Engineer: The target is Chromosomal replication initiator DnaA C-terminal domain-containing protein.

Target sequence: MLNPYDEQQRLDVMLSCCFKAVQAHFSHIAVRDIIAPPHDLFDAALARQVAIYIFHVEFGVPRRRIVKMQARQRTSISFAIAKIDERLGCPVFAKAYARMAAKAKDIFMQQLRKAAA

Starting binder: MSRKEEGRKSARAIIKLLEEAQKRVGEEMKKHGIKVEELEKPGFDNSESYKELEPVIDEYGKKVKKMGFSKKFLMDMIKIMHKKAEEAQ

Co-folded model of the target and the binder:
Amino acid sequence: MLNPYDEQQRLDVMLSCCFKAVQAHFSHIAVRDIIAPPHDLFDAALARQVAIYIFHVEFGVPRRRIVKMQARQRTSISFAIAKIDERLGCPVFAKAYARMAAKAKDIFMQQLRKAAA
Amino acid sequence: MSRKEEGRKSARAIIKLLEEAQKRVGEEMKKHGIKVEELEKPGFDNSESYKELEPVIDEYGKKVKKMGFSKKFLMDMIKIMHKKAEEAQ
Repeated sequence: MLNPYDEQQRLDVMLSCCFKAVQAHFSHIAVRDIIAPPHDLFDAALARQVAIYIFHVEFGVPRRRIVKMQARQRTSISFAIAKIDERLGCPVFAKAYARMAAKAKDIFMQQLRKAAA
Repeated sequence: MSRKEEGRKSARAIIKLLEEAQKRVGEEMKKHGIKVEELEKPGFDNSESYKELEPVIDEYGKKVKKMGFSKKFLMDMIKIMHKKAEEAQ
């Protein structure tokens, strides 16, 4: 039910694609725990930071908009972006990140094609 | 027009535009000997190959911006579409 000219609906779907793509990599974590990580579940917190980073960097969503969309979550958007920037210095992480980012964009393209059918 | 039909029309417009861009970029890639593998390499957007594609990318970048998408999004989708086309063969 994606209307890509509806900005809020587009952004909601894009973010969902980011969470799904990251969950595919962190497949032992339920997507709901990536969206709202339980206290001390560090892998879920990392997965969420990656999803936020993809949403910002790959989909081009400004930080201010992400802050608004995530206002009821405890995560600092600027902190999440900074942490993933640091981790991308590691080649192993960078390769995993590239796969997750490509997956998120692929899922979004699938959503566009499904809406177009 | 219902919300569902509005969404379908909008999605079709974006898909059509992306497919046109993919075709045009593919033609320029063939003309300049640029292979799909180069699109995925880190730093491609600073490469000489990218400079050959840039006029077409900029043309379609303006069009997708009117629809709420960035030039980066356009290029990333084109890369995915070319990769999928190669895998289908």

Analyst: All structures and binding effects discussed here are computed predictions rather than measurements.

Engineer: The first round is M77W, in binder helix 4, where methionine rests against target K105 and M109. Would this variant be preferred over the starting sequence?

Analyst: No, neither is predicted to bind better. Tryptophan keeps target M109 and trades K105 for R113. Binder F73 and I80 gain contact with that methionine while binder M81 loses it, so contacts seem merely redistributed.

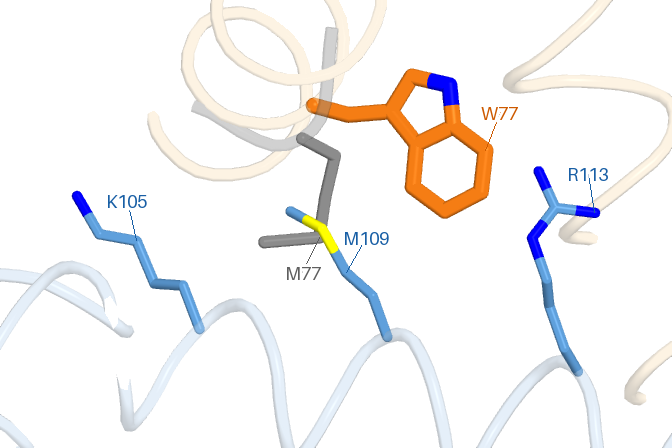
M77W beside target K105, M109 and R113, with the old side chain gray, the new one orange and target residues blue. These views use one predicted model apiece and draw its polar contacts as dashes; the text goes by what most predictions agree on, which may be fewer bonds.

Engineer: Binder E52, in helix 3, has no steady contact with the target. Gain, loss or no change from E52H?

Analyst: A predicted gain, so this variant becomes the parent sequence for subsequent substitutions. Histidine has no steady partner either, so the contacts don't explain the improvement.

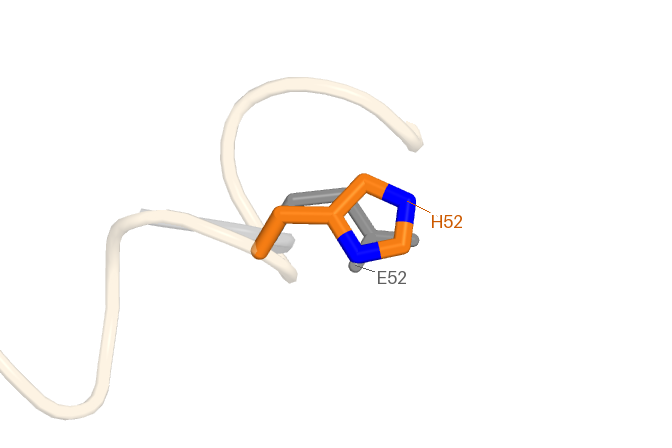
E52H, with no target residue near enough to draw.

Engineer: Binder K84, in helix 4, forms a salt bridge with target D106. True or false: K84M weakens binding.

Analyst: True, predicted binding is far weaker. Methionine is similarly long but uncharged, and makes no lasting target contact. Losing the charge pair is the likely cost.

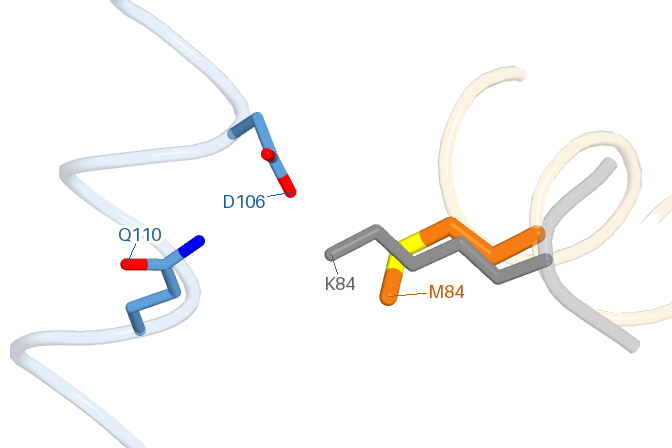
K84M with target D106 and Q110.

Engineer: Binder R8, in helix 1, lies against target A116 and hydrogen bonds to the backbone of A117. Would R8F be preferred over the parent sequence?

Analyst: No, the parent sequence is predicted to bind far better. Phenylalanine keeps neither contact. Its ring cannot donate that hydrogen bond, which may loosen the hold on the target's C-terminal end.

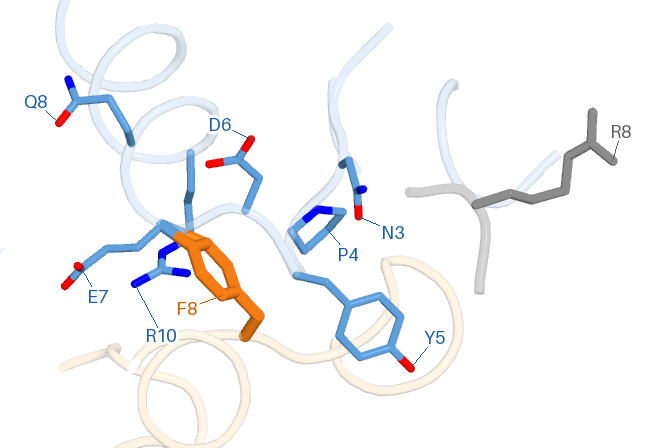
R8F, with the old binder laid onto the new pose, near target N3, P4, Y5 and D6.

Engineer: Back to binder K84 and its bridge to target D106. Gain, loss or no change from K84S?

Analyst: A predicted loss. Serine is short and neutral, and finds no stable partner. Both replacements suggest the positive charge matters, though the contacts don't explain why methionine fares worse.

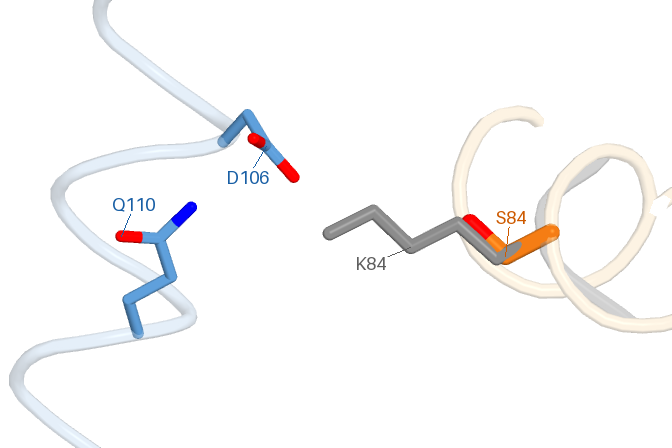
K84S with target D106 and Q110.

Engineer: Binder I14, in helix 1, touches target P4. True or false: I14Y makes a weaker binder.

Analyst: True, it is predicted to be much weaker. The variant cannot be placed reliably on the target, so its contacts are unknown. Tyrosine may simply be too bulky here.

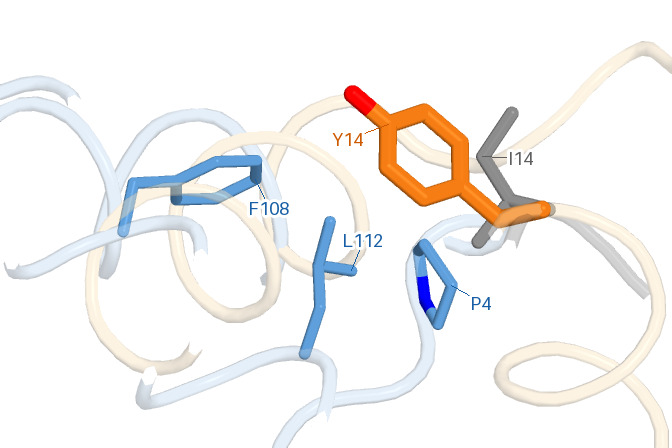
I14Y laid onto the earlier design's pose, with target P4, F108 and L112.

Engineer: R8L replaces the binder arginine that holds target A116 and A117. Would it be preferred over the parent sequence?

Analyst: No, the predictions strongly favor the parent sequence. Leucine still meets target A116 but loses the backbone hydrogen bond to A117, on which this version of the binder may depend.

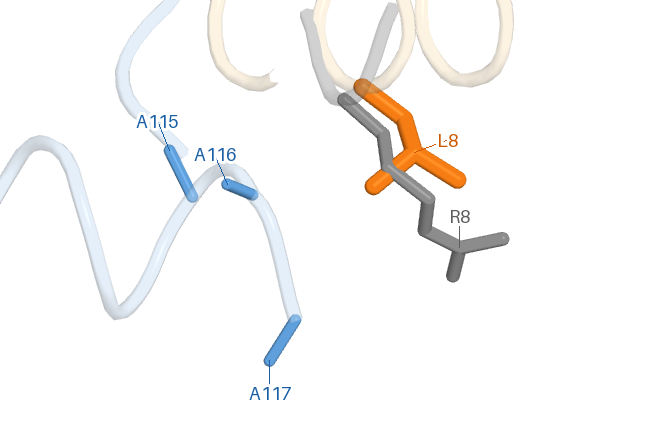
R8L with target A115, A116 and A117.

Engineer: Binder K4, early in helix 1, leans on target M1. Gain, loss or no change from K4R?

Analyst: No real change in predicted binding, so lysine stays. Arginine touches the same methionine, and one long, positive side chain apparently serves as well as the other.

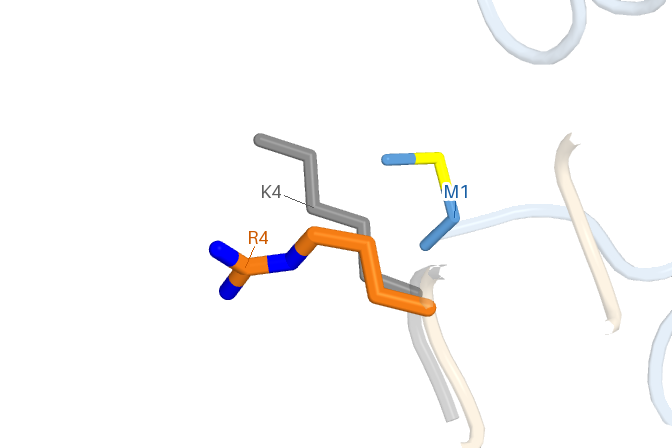
K4R beside target M1.

Engineer: Binder D76, in helix 4, forms a salt bridge with target K105 and sits near target E58. True or false: D76S weakens binding.

Analyst: False, predicted binding strengthens, and D76S joins E52H in the parent sequence. Serine hydrogen bonds to target K105 and to both the side chain and backbone of target E58. Replacing repulsion between two acids with hydrogen bonds probably helps. Elsewhere, binder K72 loses its salt bridge to target E58, while binder R3 gains one to target D6.

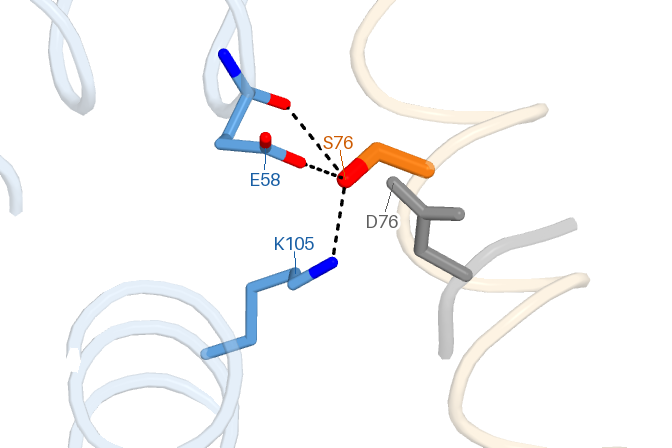
D76S with target E58 and K105.

Engineer: Binder F69, in a loop, nestles among target P4, R10, M14 and F108. Would F69W engage the target better?

Analyst: No, modelled binding is about equal. Tryptophan has the same partners. Binder E6 and S10 gain interactions with target Y5, but binder S76 loses hydrogen bonds to target E58 and K105, so the changes may cancel.

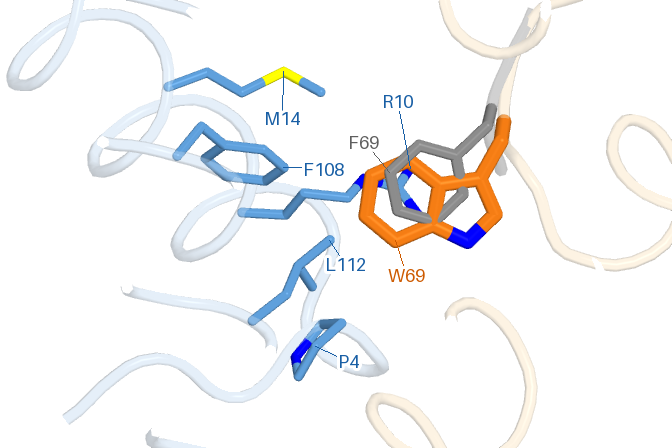
F69W among target P4, R10, M14, F108 and L112.

Engineer: Binder R12, in helix 1, touches target A116 and hydrogen bonds to its backbone. Gain, loss or no change from R12N?

Analyst: Essentially no change is predicted. Asparagine preserves both interactions with its neutral amide, suggesting that arginine's charge and length are dispensable here.

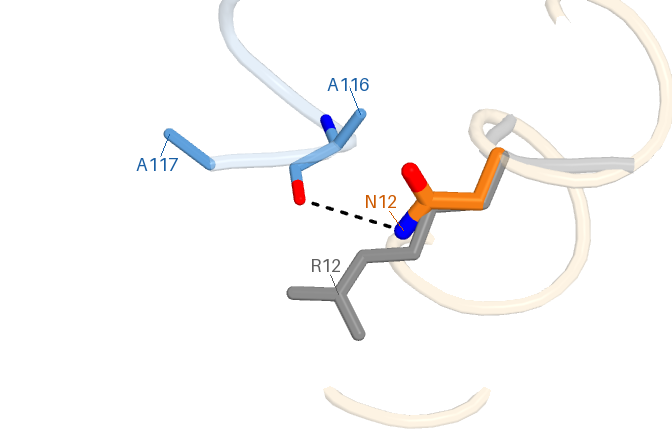
R12N with target A116 and A117.

Engineer: Binder I80, in helix 4, sits against target A102 and K105. True or false: I80F weakens binding.

Analyst: False, the variant is expected to bind more strongly, and the parent sequence becomes E52H/D76S/I80F. Phenylalanine keeps both partners and also reaches target D106. Its broad ring probably covers more of the target helix.

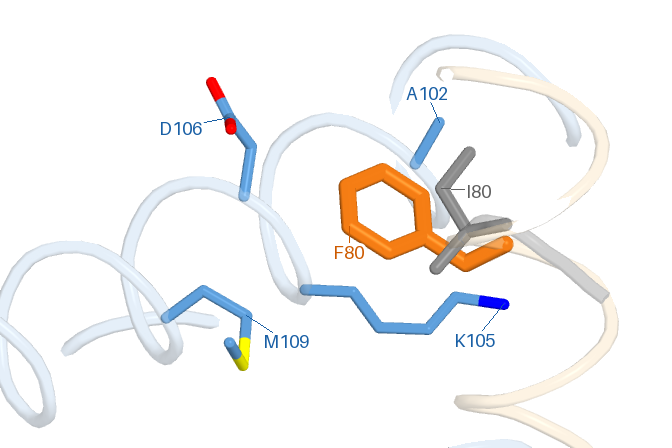
I80F with target A102, K105, D106 and M109.

Engineer: Binder M77 still contacts target K105 and M109. Would M77I be preferred over this parent sequence?

Analyst: No, neither has a predicted edge. Isoleucine retains both contacts, while binder I14 picks up target P4 and binder L18 picks up target M109. The position seems to accept quite different hydrophobic shapes.

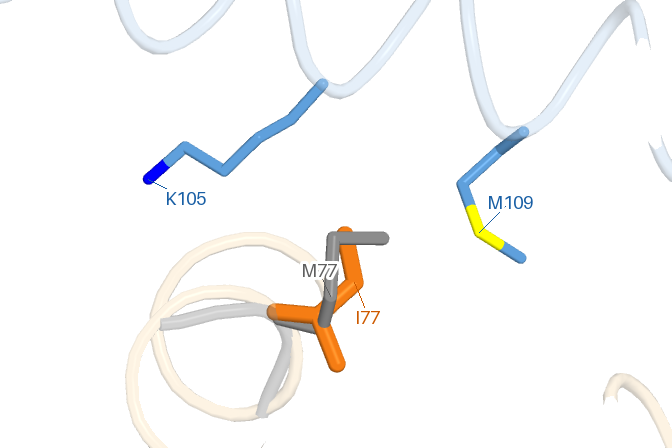
M77I with target K105 and M109.

Engineer: Binder I15, in helix 1, lies against target L112 and R113. Gain, loss or no change from I15L?

Analyst: No appreciable change in computed binding. Leucine adds target M109, but binder E19 loses its salt bridge with target R113, perhaps offsetting the extra packing.

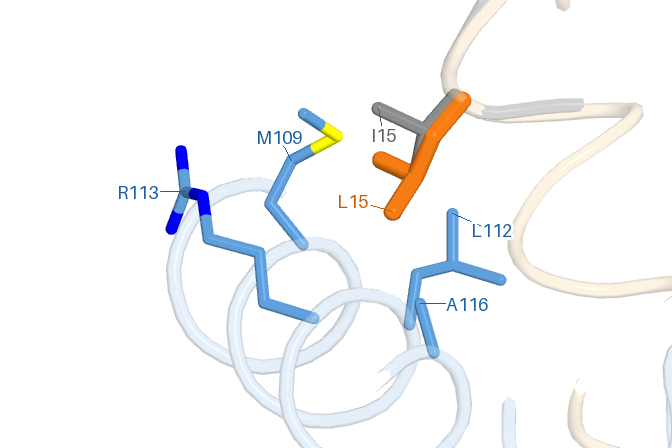
I15L with target M109, L112, R113 and A116.

Engineer: Binder G7, in helix 1, only grazes target L2, N3, P4 and A115. True or false: G7N weakens binding.

Analyst: False, predicted binding barely shifts. Asparagine lies along target M1, L2 and N3, hydrogen bonding to the last. The bridge from binder R3 to target D6 disappears, which may balance those additions.

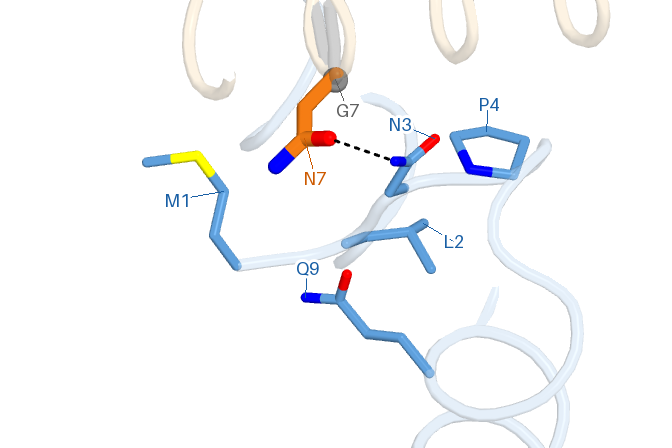
G7N with target M1, L2, N3, P4 and Q9.

Engineer: Binder R8 still holds target A116 and the backbone of A117. Would R8L be preferred when made in the E52H/D76S/I80F parent sequence?

Analyst: No, the two are predicted to bind about equally, so arginine stays. Leucine again keeps target A116 and loses the hydrogen bond, yet the large penalty is gone. Perhaps D76S and I80F together make the binder less reliant on that bond.

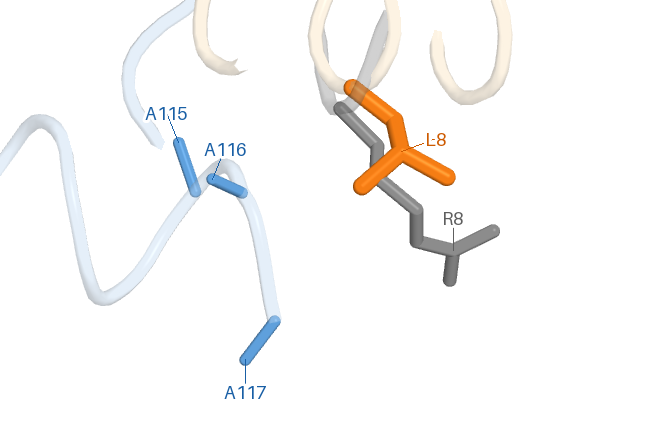
R8L beside target A115, A116 and A117.

Engineer: Consider binder R12 again, with its contact and hydrogen bond to target A116. Gain, loss or no change from R12Y?

Analyst: No meaningful change is predicted. Tyrosine loses the bond and only brushes target A116. Since keeping or losing it gives similar results, this position probably contributes little.

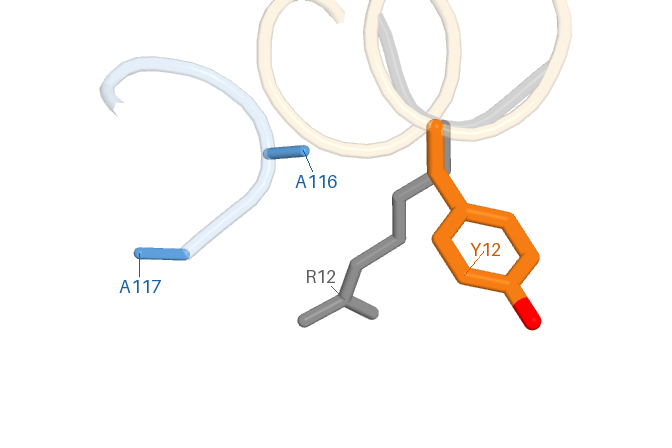
R12Y with target A116 and A117.

Engineer: Binder S10, in helix 1, hydrogen bonds to target N3 and touches P4 and Y5. True or false: S10D weakens binding.

Analyst: False, modelled binding hardly moves. Aspartate stays against target P4 and Y5 without bonding to N3, so that hydrogen bond appears optional.

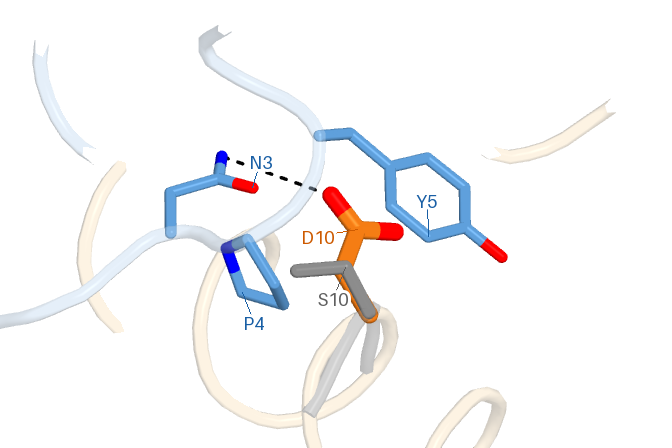
S10D with target N3, P4 and Y5.

Engineer: Binder R3, in helix 1, forms a salt bridge with target D6. Would R3D be preferred over the parent sequence?

Analyst: No, neither is expected to bind better. Aspartate brings a like charge near target D6, but hydrogen bonds to target N3, and binder E6 gains contact with target Y5. Those additions may compensate, or the bridge may matter little.

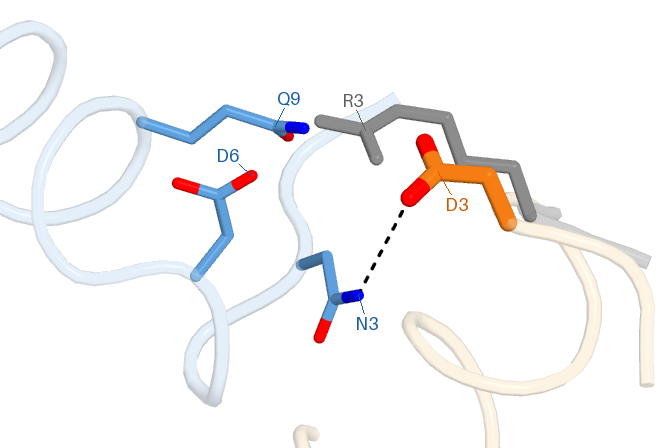
R3D with target N3, D6 and Q9.

Engineer: Which design comes out best overall?

Analyst: E52H/D76S/I80F, which has a confidently modelled interface and is predicted to bind far better than the start.

Its sequence: MSRKEEGRKSARAIIKLLEEAQKRVGEEMKKHGIKVEELEKPGFDNSESYKHLEPVIDEYGKKVKKMGFSKKFLMSMIKFMHKKAEEAQ

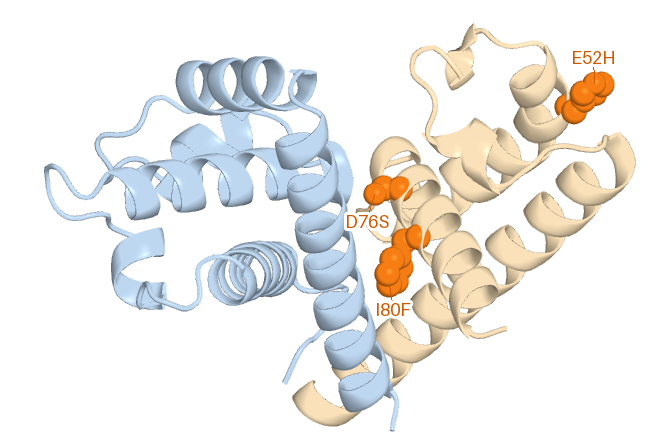
The whole final complex, with the target pale blue, the binder pale orange and the E52H/D76S/I80F side chains as orange spheres.

Engineer: What does this target want from a binder?

Analyst: In binder helix 4, the predictions favor a small, neutral hydrogen bonding residue at 76 beside target E58 and K105, an aromatic ring at 80 over target A102, K105 and D106, and a positive charge at 84 facing target D106. They also favor histidine at binder position 52, for unclear reasons.

Hydrophobic binder residues I14, I15, F69, F73 and M77 cover target P4, M14, F108, M109 and L112. The hydrophobic swaps at binder positions 15, 69 and 77 are tolerated without predicted gain, as are the substitutions at 3, 4, 7, 10 and 12. Arginine is the safest choice at binder position 8, although leucine matches it in the improved design.

The predictions argue against giving the binder tyrosine at 14, phenylalanine at 8, a neutral residue at 84, or an aspartate at 76 next to target E58.